User: A tryptophan in a loop stands out on this face of the target, a short chain dehydrogenase from the Terrabacteria group.

Target: MTDGPAAYREVTYRVSAFYDLAKVAVTRLAFSQAHELRPHGGTAVALTPGWLRSEMMLDAFGVTEENWRDATATQPHFCISESPRFVGRAVAALAADPDVGRWSAQSLPSGQLAQVYGFTGPDGIRSDCWRYLTEVVDAGRTPGDEGCR

Starting minibinder: GNKLPVPSNDDVVVVFIYEDDDDDDDDKLTLTMEYATVDDDGEIKVNEAEYEFDINDENFSEEISEAMVEVFKEEEEEGFEVVLLSMKIEIN

Modelled complex:
């Protein structure tokens, strides 16, 4: 399925032409590397995190990983954020999958991988940021992650 | 404004390389992370971190997750924005 982050990025511009081009090139790099690795049995994917709760982001909102939801009072869409540990679990799931080659050359959101492999973040939540962008943000709905986890 | 998820972490290239040598005794996973640090002036430096894991360890997923958190934490405590660029995963 290709209507996730790659499709969203086709209508979204950021910073400068060079920066914008550099950021979208990652998907093509994964595609090219997948081609080069195929004779060797290797796999390359473009993994796409959602909104990460980095230490810098948590500090900026005055919260910690333990109380991060407090930030949704002023940043409502932060409700769909995910821990870097969630991304790490996506990587671990891919690494443990003997059939990982089926994903080669694809752009894979962390939340979509969580639906396939069943992993969650440290708080037991299975965030699906790119689905949230479509079903909540673009649809103009009230912020809330209930339907996208 | 910036109420949408802001991609401080756009797509990351993840490469899986299997050492196809049929050696069942070597279940080591090496994770190499390549990431950029961006300072307040917008200057960019590319960095690398390498970790090893036992793929048969029941805590394997948590250990990878902790390594990723540590990279972000260490650099961001120094005042840098971290942009993850790629991960190379080598499995023996």
């Amino acid at each position: 399925m290709t209507d996730g982050p790659a499709a969203y990025r086709e209508v979204t511009y950021r910073v400068s032409a060079f920066y914008d081009l550099a950021k979208v090139a990652v998907t093509r790099l994964a595609f090219s590397q997948a081609h080069e690795l195929r004779p060797h049995g290797g796999t390359a994917v473009a993994l796409t995190p959602g909104w990460l709760r980095s230490e810098m982001m948590l500090d900026a909102f005055g919260v910690t990983e333990e109380n991060w939801r407090d930030a949704t009072a002023t940043q409502p869409h932060f409700c769909i954020s995910e821990s870097p540990r969630f991304v790490g679990r996506a990587v671990a799931a891919l690494a443990a999958d003997p059939d990982v080659g089926r994903w080669s050359a694809q752009s894979l959101p962390s939340g979509q991988l969580a639906q396939v492999y069943g992993f969650t973040g440290p708080d037991g939540i299975r965030s699906d940021c790119w689905r949230y962008l479509t079903e909540v943000v673009d649809a103009g709905r009230t912020p809330g992650d209930e339907g996208c986890r | 404004g910036n109420k949408l998820p802001v991609p401080s972490n756009d797509d990351v290239v993840v490469v899986f390389i299997y050492e196809d040598d049929d050696d069942d005794d070597d279940d080591k996973l090496t994770l190499t992370m390549e990431y950029a640090t961006v300072d307040d002036d917008g200057e960019i430096k590319v960095n690398e971190a390498e970790y090893e894991f036992d793929i048969n360890d029941e805590n394997f997923s948590e250990e990878i997750s902790e390594a990723m958190v540590e990279v972000f934490k260490e650099e961001e405590e120094e005042g840098f924005e971290v942009v993850l660029l790629s991960m190379k995963i080598e499995i023996n």

How do they meet?

Advisor: Every structure and outcome here is computed, with no experimental check. The binder's first strand pairs with the target strand spanning Thr43 to Thr48, while its helix lies against the target helix bearing Arg85 and Arg89. Swaps are always in the binder, and the residues they contact are the target's. The reference is the best design so far.

User: Take L4I, P7E and V83I. In the binder's opening loop, Leu4 grazes Trp51 and His77, and Pro7's backbone hydrogen-bonds to Arg14; fourth-strand Val83 has no steady partner. Is binding tightened or loosened?

Advisor: Seemingly neither, as modelled. Glu7 rests on Trp51 and Ile83 on Tyr19, perhaps offsetting the lost hydrogen bond.

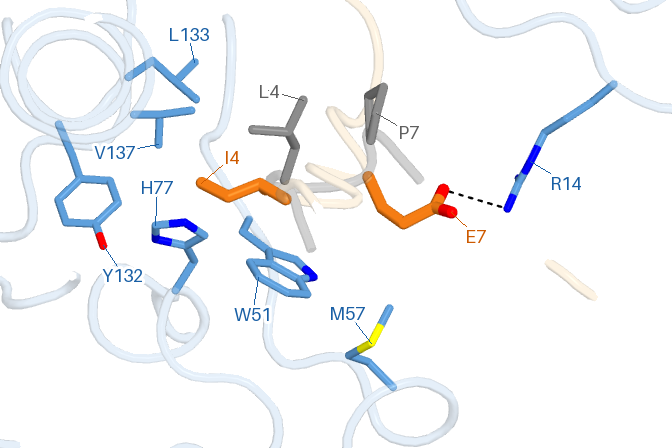
P7E and L4I near target Arg14, Trp51 and His77, with old side chains gray, new ones orange and target residues blue. These views use one predicted model apiece and draw its polar contacts as dashes; the text goes by what most predictions agree on, which may be fewer bonds.

User: Do F16L and E81Q weaken or strengthen association? First-strand Phe16 nestles against Thr43, Leu94, Ala95 and Val100; fourth-strand Glu81 brushes Met56.

Advisor: They are predicted to weaken it. Leu16 keeps the backbone pairing but misses Val100, and Gln81 has no steady contact. Leucine may underfill this hydrophobic patch.

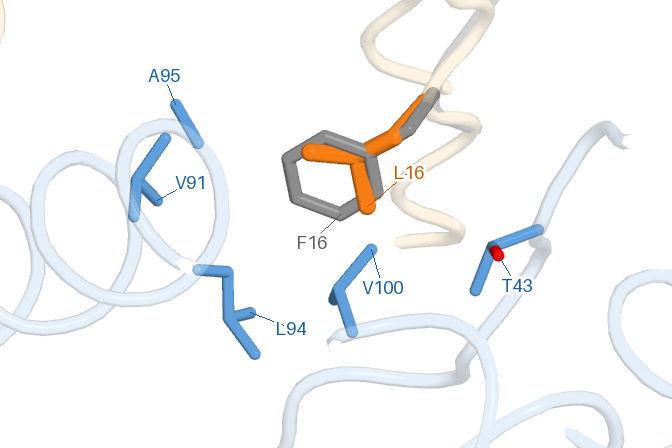
F16L beside target Thr43, Leu94 and Val100.

User: Are D10L, S65A and E76L beneficial, detrimental or neutral? Loop Asp10 forms salt bridges with Arg14 and Lys23. From the helix, Ser65 hydrogen-bonds to the backbone of Arg85 and Arg89, and Glu76 to that of Glu55 and Met56.

Advisor: Detrimental, in the prediction. No reliable pose emerges, though losing two polar anchors is a plausible cause.

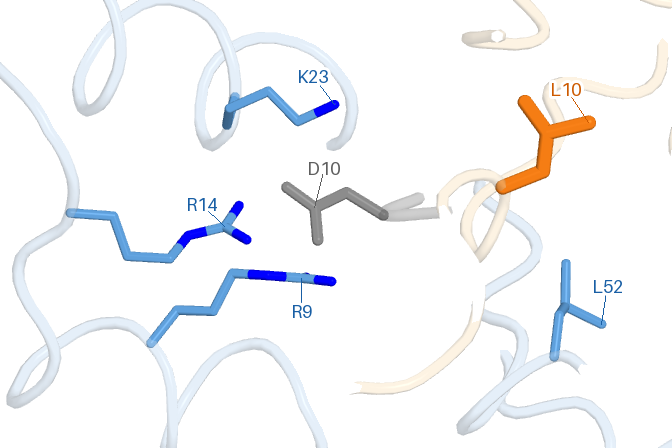
D10L overlaid on the earlier pose, near target Arg14 and Lys23.

User: Does the P7H, G42D, S65A mutant bind less well than the reference? Pro7 and Ser65 make those same hydrogen bonds; third-strand Gly42 has no steady partner.

Advisor: No, it is expected to bind better, and becomes the reference. Asp42 meets Val15, Ala65 touches Arg85, and His7 sits free. The pose shifts, with binder Val13 and Ile17 now pairing with the target strand. No single swap can take the credit.

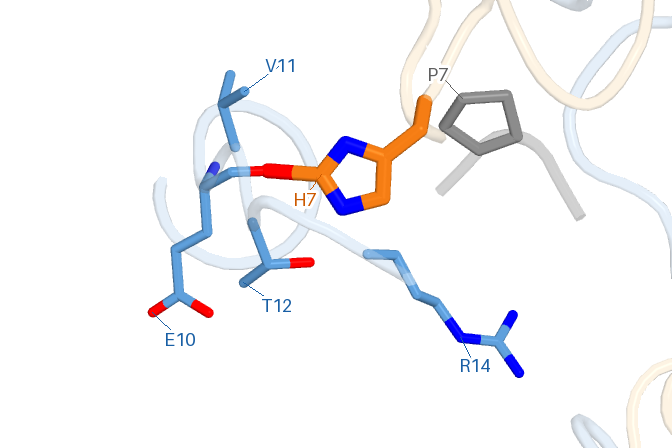
P7H near target Thr12 and Arg14.

User: With K3R and I64Y, is binding tightened or loosened? Loop Lys3 is unengaged; helix Ile64 lies on Gly88 and Ala92.

Advisor: Loosened, by the look of the prediction. Arg3 skims Tyr8 and Val11, while Tyr64 meets Val91 and Ala92. Neighbouring helix contacts disappear, suggesting the ring is too bulky there.

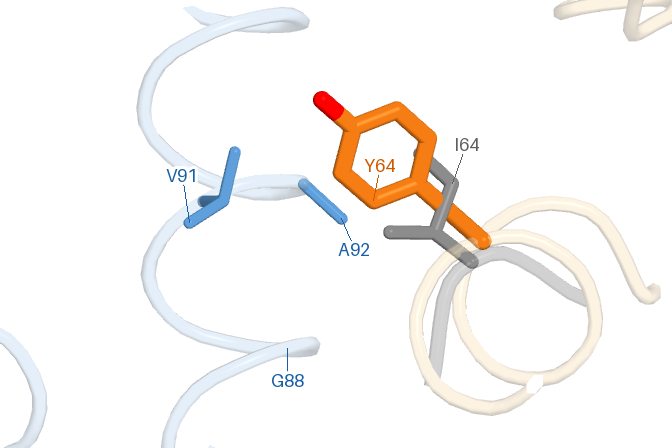
I64Y against target Gly88, Val91 and Ala92.

User: Do S61Q, E66D and E81L weaken or strengthen association? On the helix, Ser61 grazes Arg89 and Ala92, and Glu66 grazes Arg85. Glu81 now forms a salt bridge with Arg14.

Advisor: Neither, as computed. Gln61 reaches Ala92 and Ala96 and Asp66 pairs with Arg85, possibly compensating for the lost bridge.

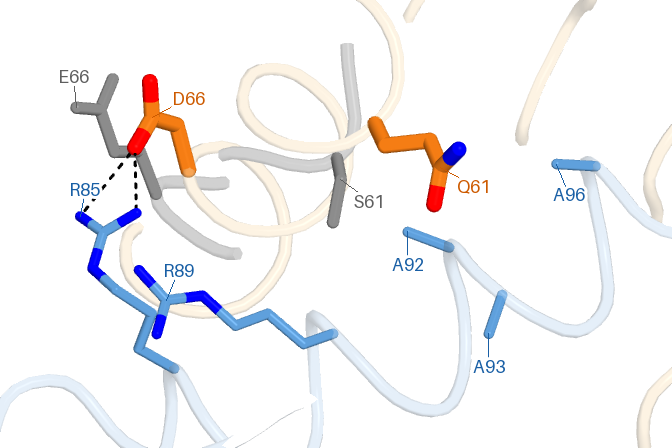
S61Q and E66D near target Arg85, Ala92 and Ala96.

User: Which label suits V13Y, I17L and E81D: beneficial, detrimental or neutral? Val13 pairs with Leu47's backbone, Ile17 pairs with Thr43's while touching Leu94 and Val100, and Glu81 bridges to Arg14.

Advisor: Strongly detrimental, by prediction. The binder cannot be placed confidently, so disrupted strand packing is only a guess.

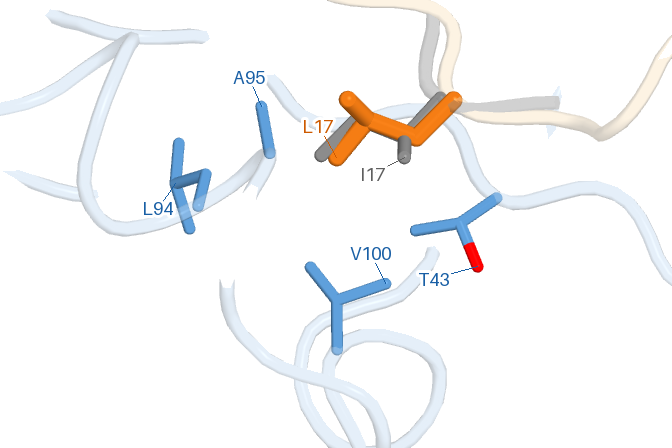
I17L near target Thr43, Leu94 and Val100.

User: Does the P5D, F16D, E62D mutant bind less well? Loop Pro5 touches Tyr8, Phe16 now touches Gln33 and Ala44, and helix Glu62 bridges Arg85 and Arg89.

Advisor: Yes, far less well, as modelled. Asp5 disengages, Asp16 meets Leu37, and the shorter Asp62 bridges only Arg89. Charge in hydrophobic surroundings and the lost bridge probably both cost something.

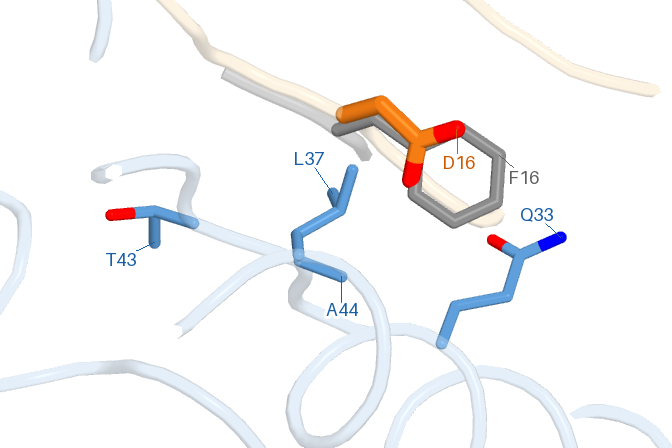
F16D near target Gln33, Leu37 and Ala44.

User: Do H7Y and E62F tighten or loosen binding? His7 has no steady partner, and Glu62 holds both arginines.

Advisor: They loosen predicted binding greatly, leaving no dependable pose. Phenylalanine cannot form salt bridges, a likely contributor.

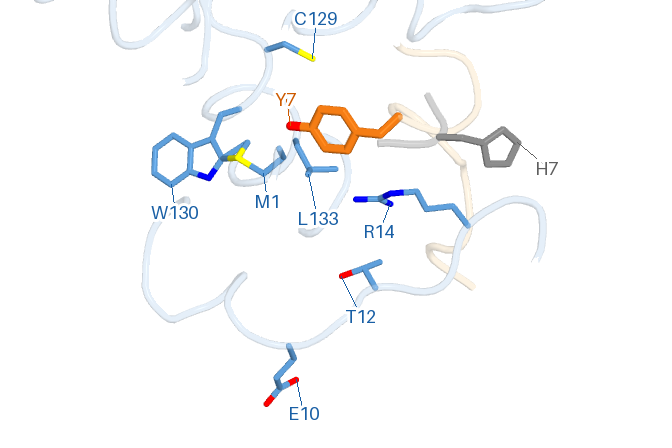
H7Y near target Arg14, Trp130 and Leu133.

User: Do I17A and E81I weaken or strengthen association? Ile17 lies against Leu94 and Val100, and Glu81 pairs with Arg14.

Advisor: They weaken it sharply in the prediction, and the pose is uncertain. Since an earlier mutant tolerates E81L, suspicion falls on alanine's lack of hydrophobic bulk.

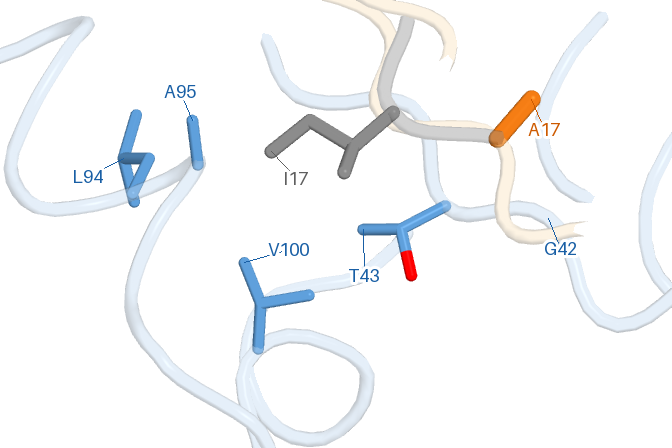
I17A overlaid on the earlier pose, near target Leu94 and Val100.

User: Are S61E and E62F beneficial, detrimental or neutral? Ser61 skims Arg89 and Ala92, beside Glu62's two salt bridges.

Advisor: Detrimental, as computed. Glu61 rests on Ala92, while Phe62 only brushes Arg89. Moving the acid one position along apparently cannot replace those bridges.

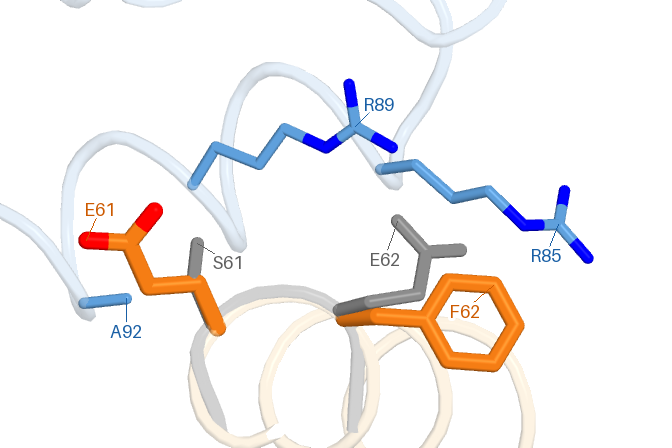
E62F and S61E near target Arg85, Arg89 and Ala92.

User: Does the K3V, H7K, V83N mutant bind less well? Lys3 and His7 are unengaged; Val83 grazes Tyr19 and Lys23.

Advisor: No, about as well, by prediction. Val3 brushes Arg9 and Lys7 stays free. Asn83 hydrogen-bonds to Tyr19, perhaps balancing binder Asp10's lost bridge to Lys23.

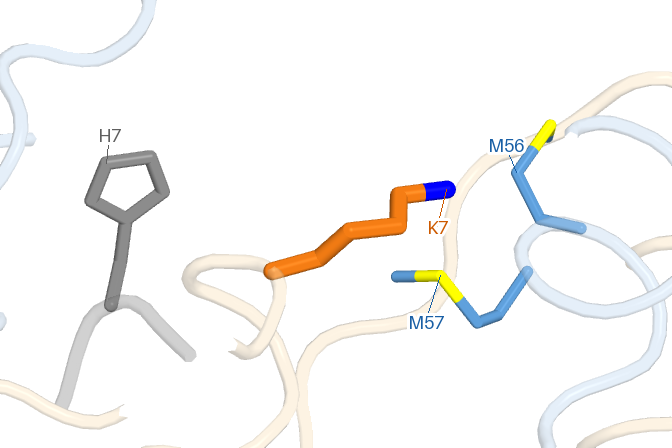
H7K near target Met56 and Met57, with the old binder overlaid on the new pose.

User: With V6H and S61R, is binding tightened or loosened? Loop Val6 has no steady contact, and Ser61 lightly touches Arg89 and Ala92.

Advisor: Tightened, as modelled, so this becomes the reference. The pose shifts, His6 grazes Leu52, and Arg61 lies on Ala92. Glutamine and glutamate also reach Ala92 in mutants that gain nothing, so that contact alone is no explanation.

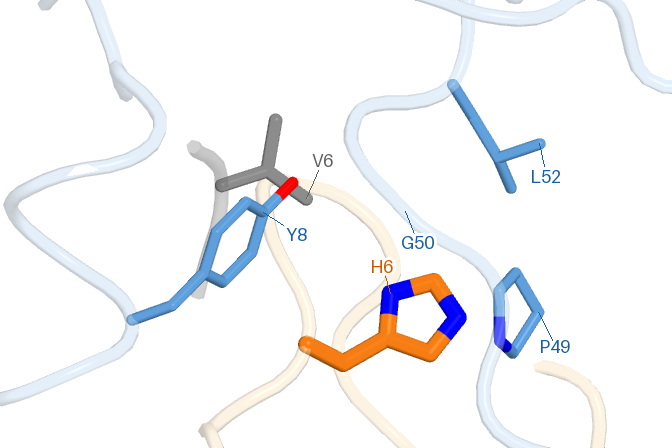
V6H near target Gly50 and Leu52, with the old binder overlaid on the new pose.

User: Do M68W and V83I weaken or strengthen association? Helix Met68 sits on Pro84 and Gly88; Val83 is currently free.

Advisor: They greatly weaken the computed association. Trp68 adds Val87, Val91 and a hydrogen bond to Pro84's backbone, and Ile83 meets Tyr19, but binder Phe72 loses Leu52 and Pro84. With V83I tolerated earlier, crowding by tryptophan seems the likelier cause.

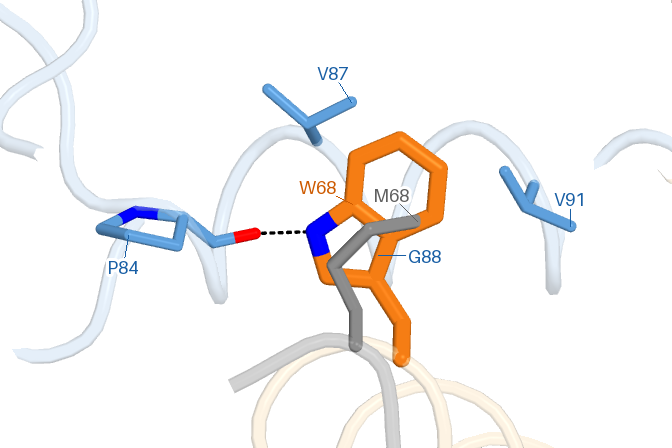
M68W against target Pro84, Val87, Gly88 and Val91.

User: Are P5L, H7P and S8L beneficial, detrimental or neutral? In this loop, Pro5 is now free, His7 touches Trp51 and Met57, and Ser8 skims Leu52 and Met57.

Advisor: Neutral, in the prediction. Leu5 reaches Phe61 and Gln75, Pro7 settles among residues including Trp51 and His77, and Leu8 meets Arg14 and Leu133. Why the extra contacts bring no gain is unclear.

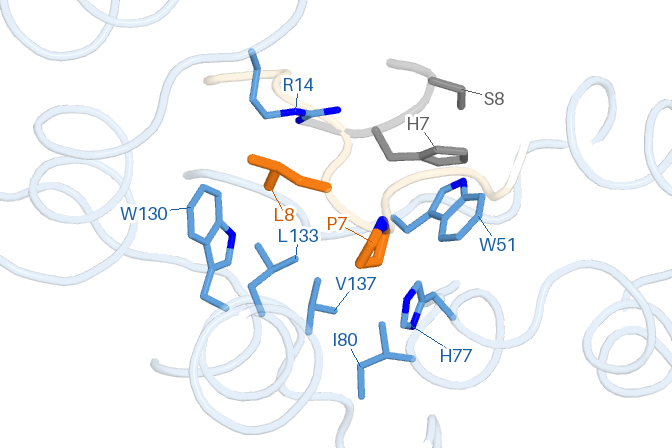
H7P and S8L near target Arg14, Trp51 and Leu133, with the old binder overlaid on the new pose.

User: Does the S8P, F60W mutant bind less well? Ser8 brushes Leu52 and Met57, and helix Phe60 rests on Ala96.

Advisor: No, it is predicted to bind better, and becomes the reference. Pro8 tucks against Gly50, Trp51, Cys129 and Trp130, while Trp60 covers Ala95 and Ala96. Either may help by burying more nonpolar surface.

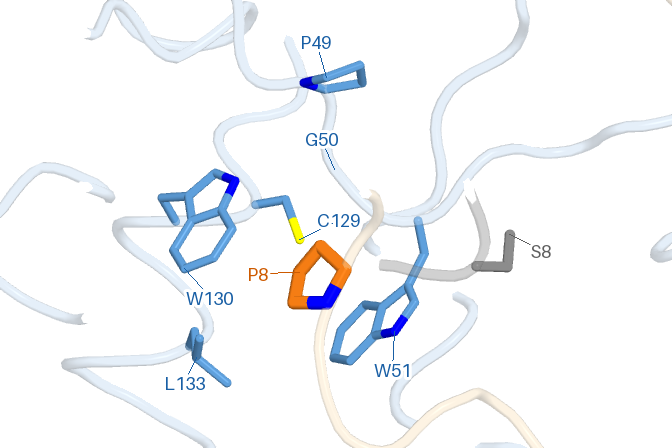
S8P near target Trp51 and Trp130, with the old binder overlaid on the new pose.

User: Do P8L and I55R tighten or loosen binding? Pro8 occupies that tryptophan patch; loop Ile55 has no steady partner.

Advisor: Seemingly neither, as computed. Leu8 keeps Gly50 and Trp130, and Arg55 stays free, suggesting proline is not essential.

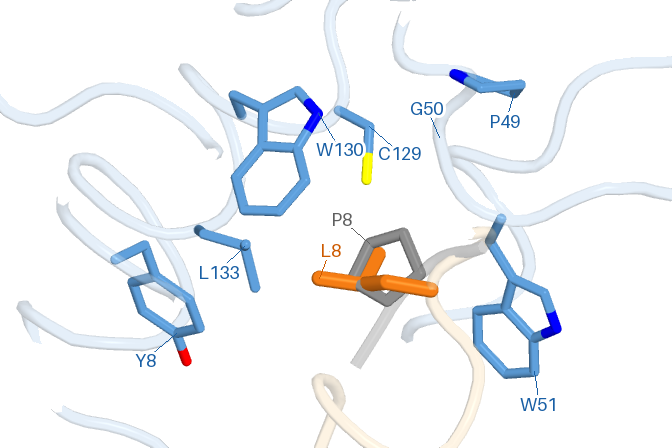
P8L near target Gly50, Trp51 and Trp130.

User: Which design is best overall?

Advisor: The one carrying V6H, P7H, S8P, G42D, F60W, S61R and S65A, predicted to bind far better than the start, with a confidently modelled interface.

Final design: GNKLPHHPNDDVVVVFIYEDDDDDDDDKLTLTMEYATVDDDDEIKVNEAEYEFDINDENWREEIAEAMVEVFKEEEEEGFEVVLLSMKIEIN

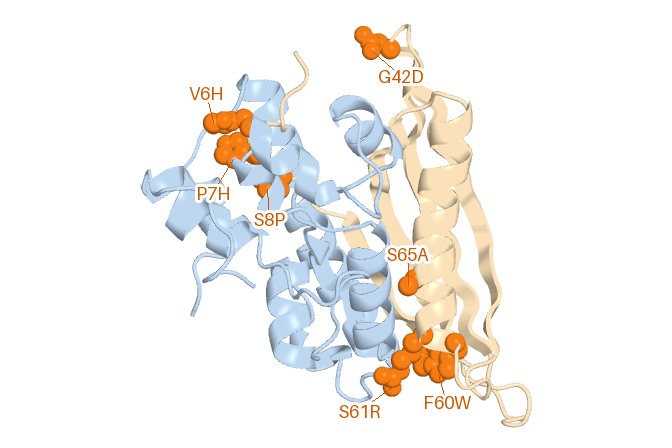
The final complex, target pale blue and binder pale orange, with changed side chains as orange spheres.

User: What does this target want from a binder?

Advisor: The predictions favor a hydrophobic strand, with binder Val12, Val14 and Phe16 pairing with the backbone of target Leu47, Val45 and Thr43, and a large side chain covering Leu94 and Val100. They favor acids facing the target's bases: Asp10 at Lys23, Asp11 at Arg9, and especially Glu62 between Arg85 and Arg89.

On the binder helix, Ile64, Ala65 and Met68 suit the close approach around target Gly88, with room for Trp60 over Ala95 and Ala96. Nonpolar loop residues Leu4, Pro5 and Pro8 gather around target Trp51.

They disfavor large aromatics at binder positions 64 and 68, shrinking positions 16 or 17, and replacing Glu62. Because the swaps come in groups, each preference remains an inference.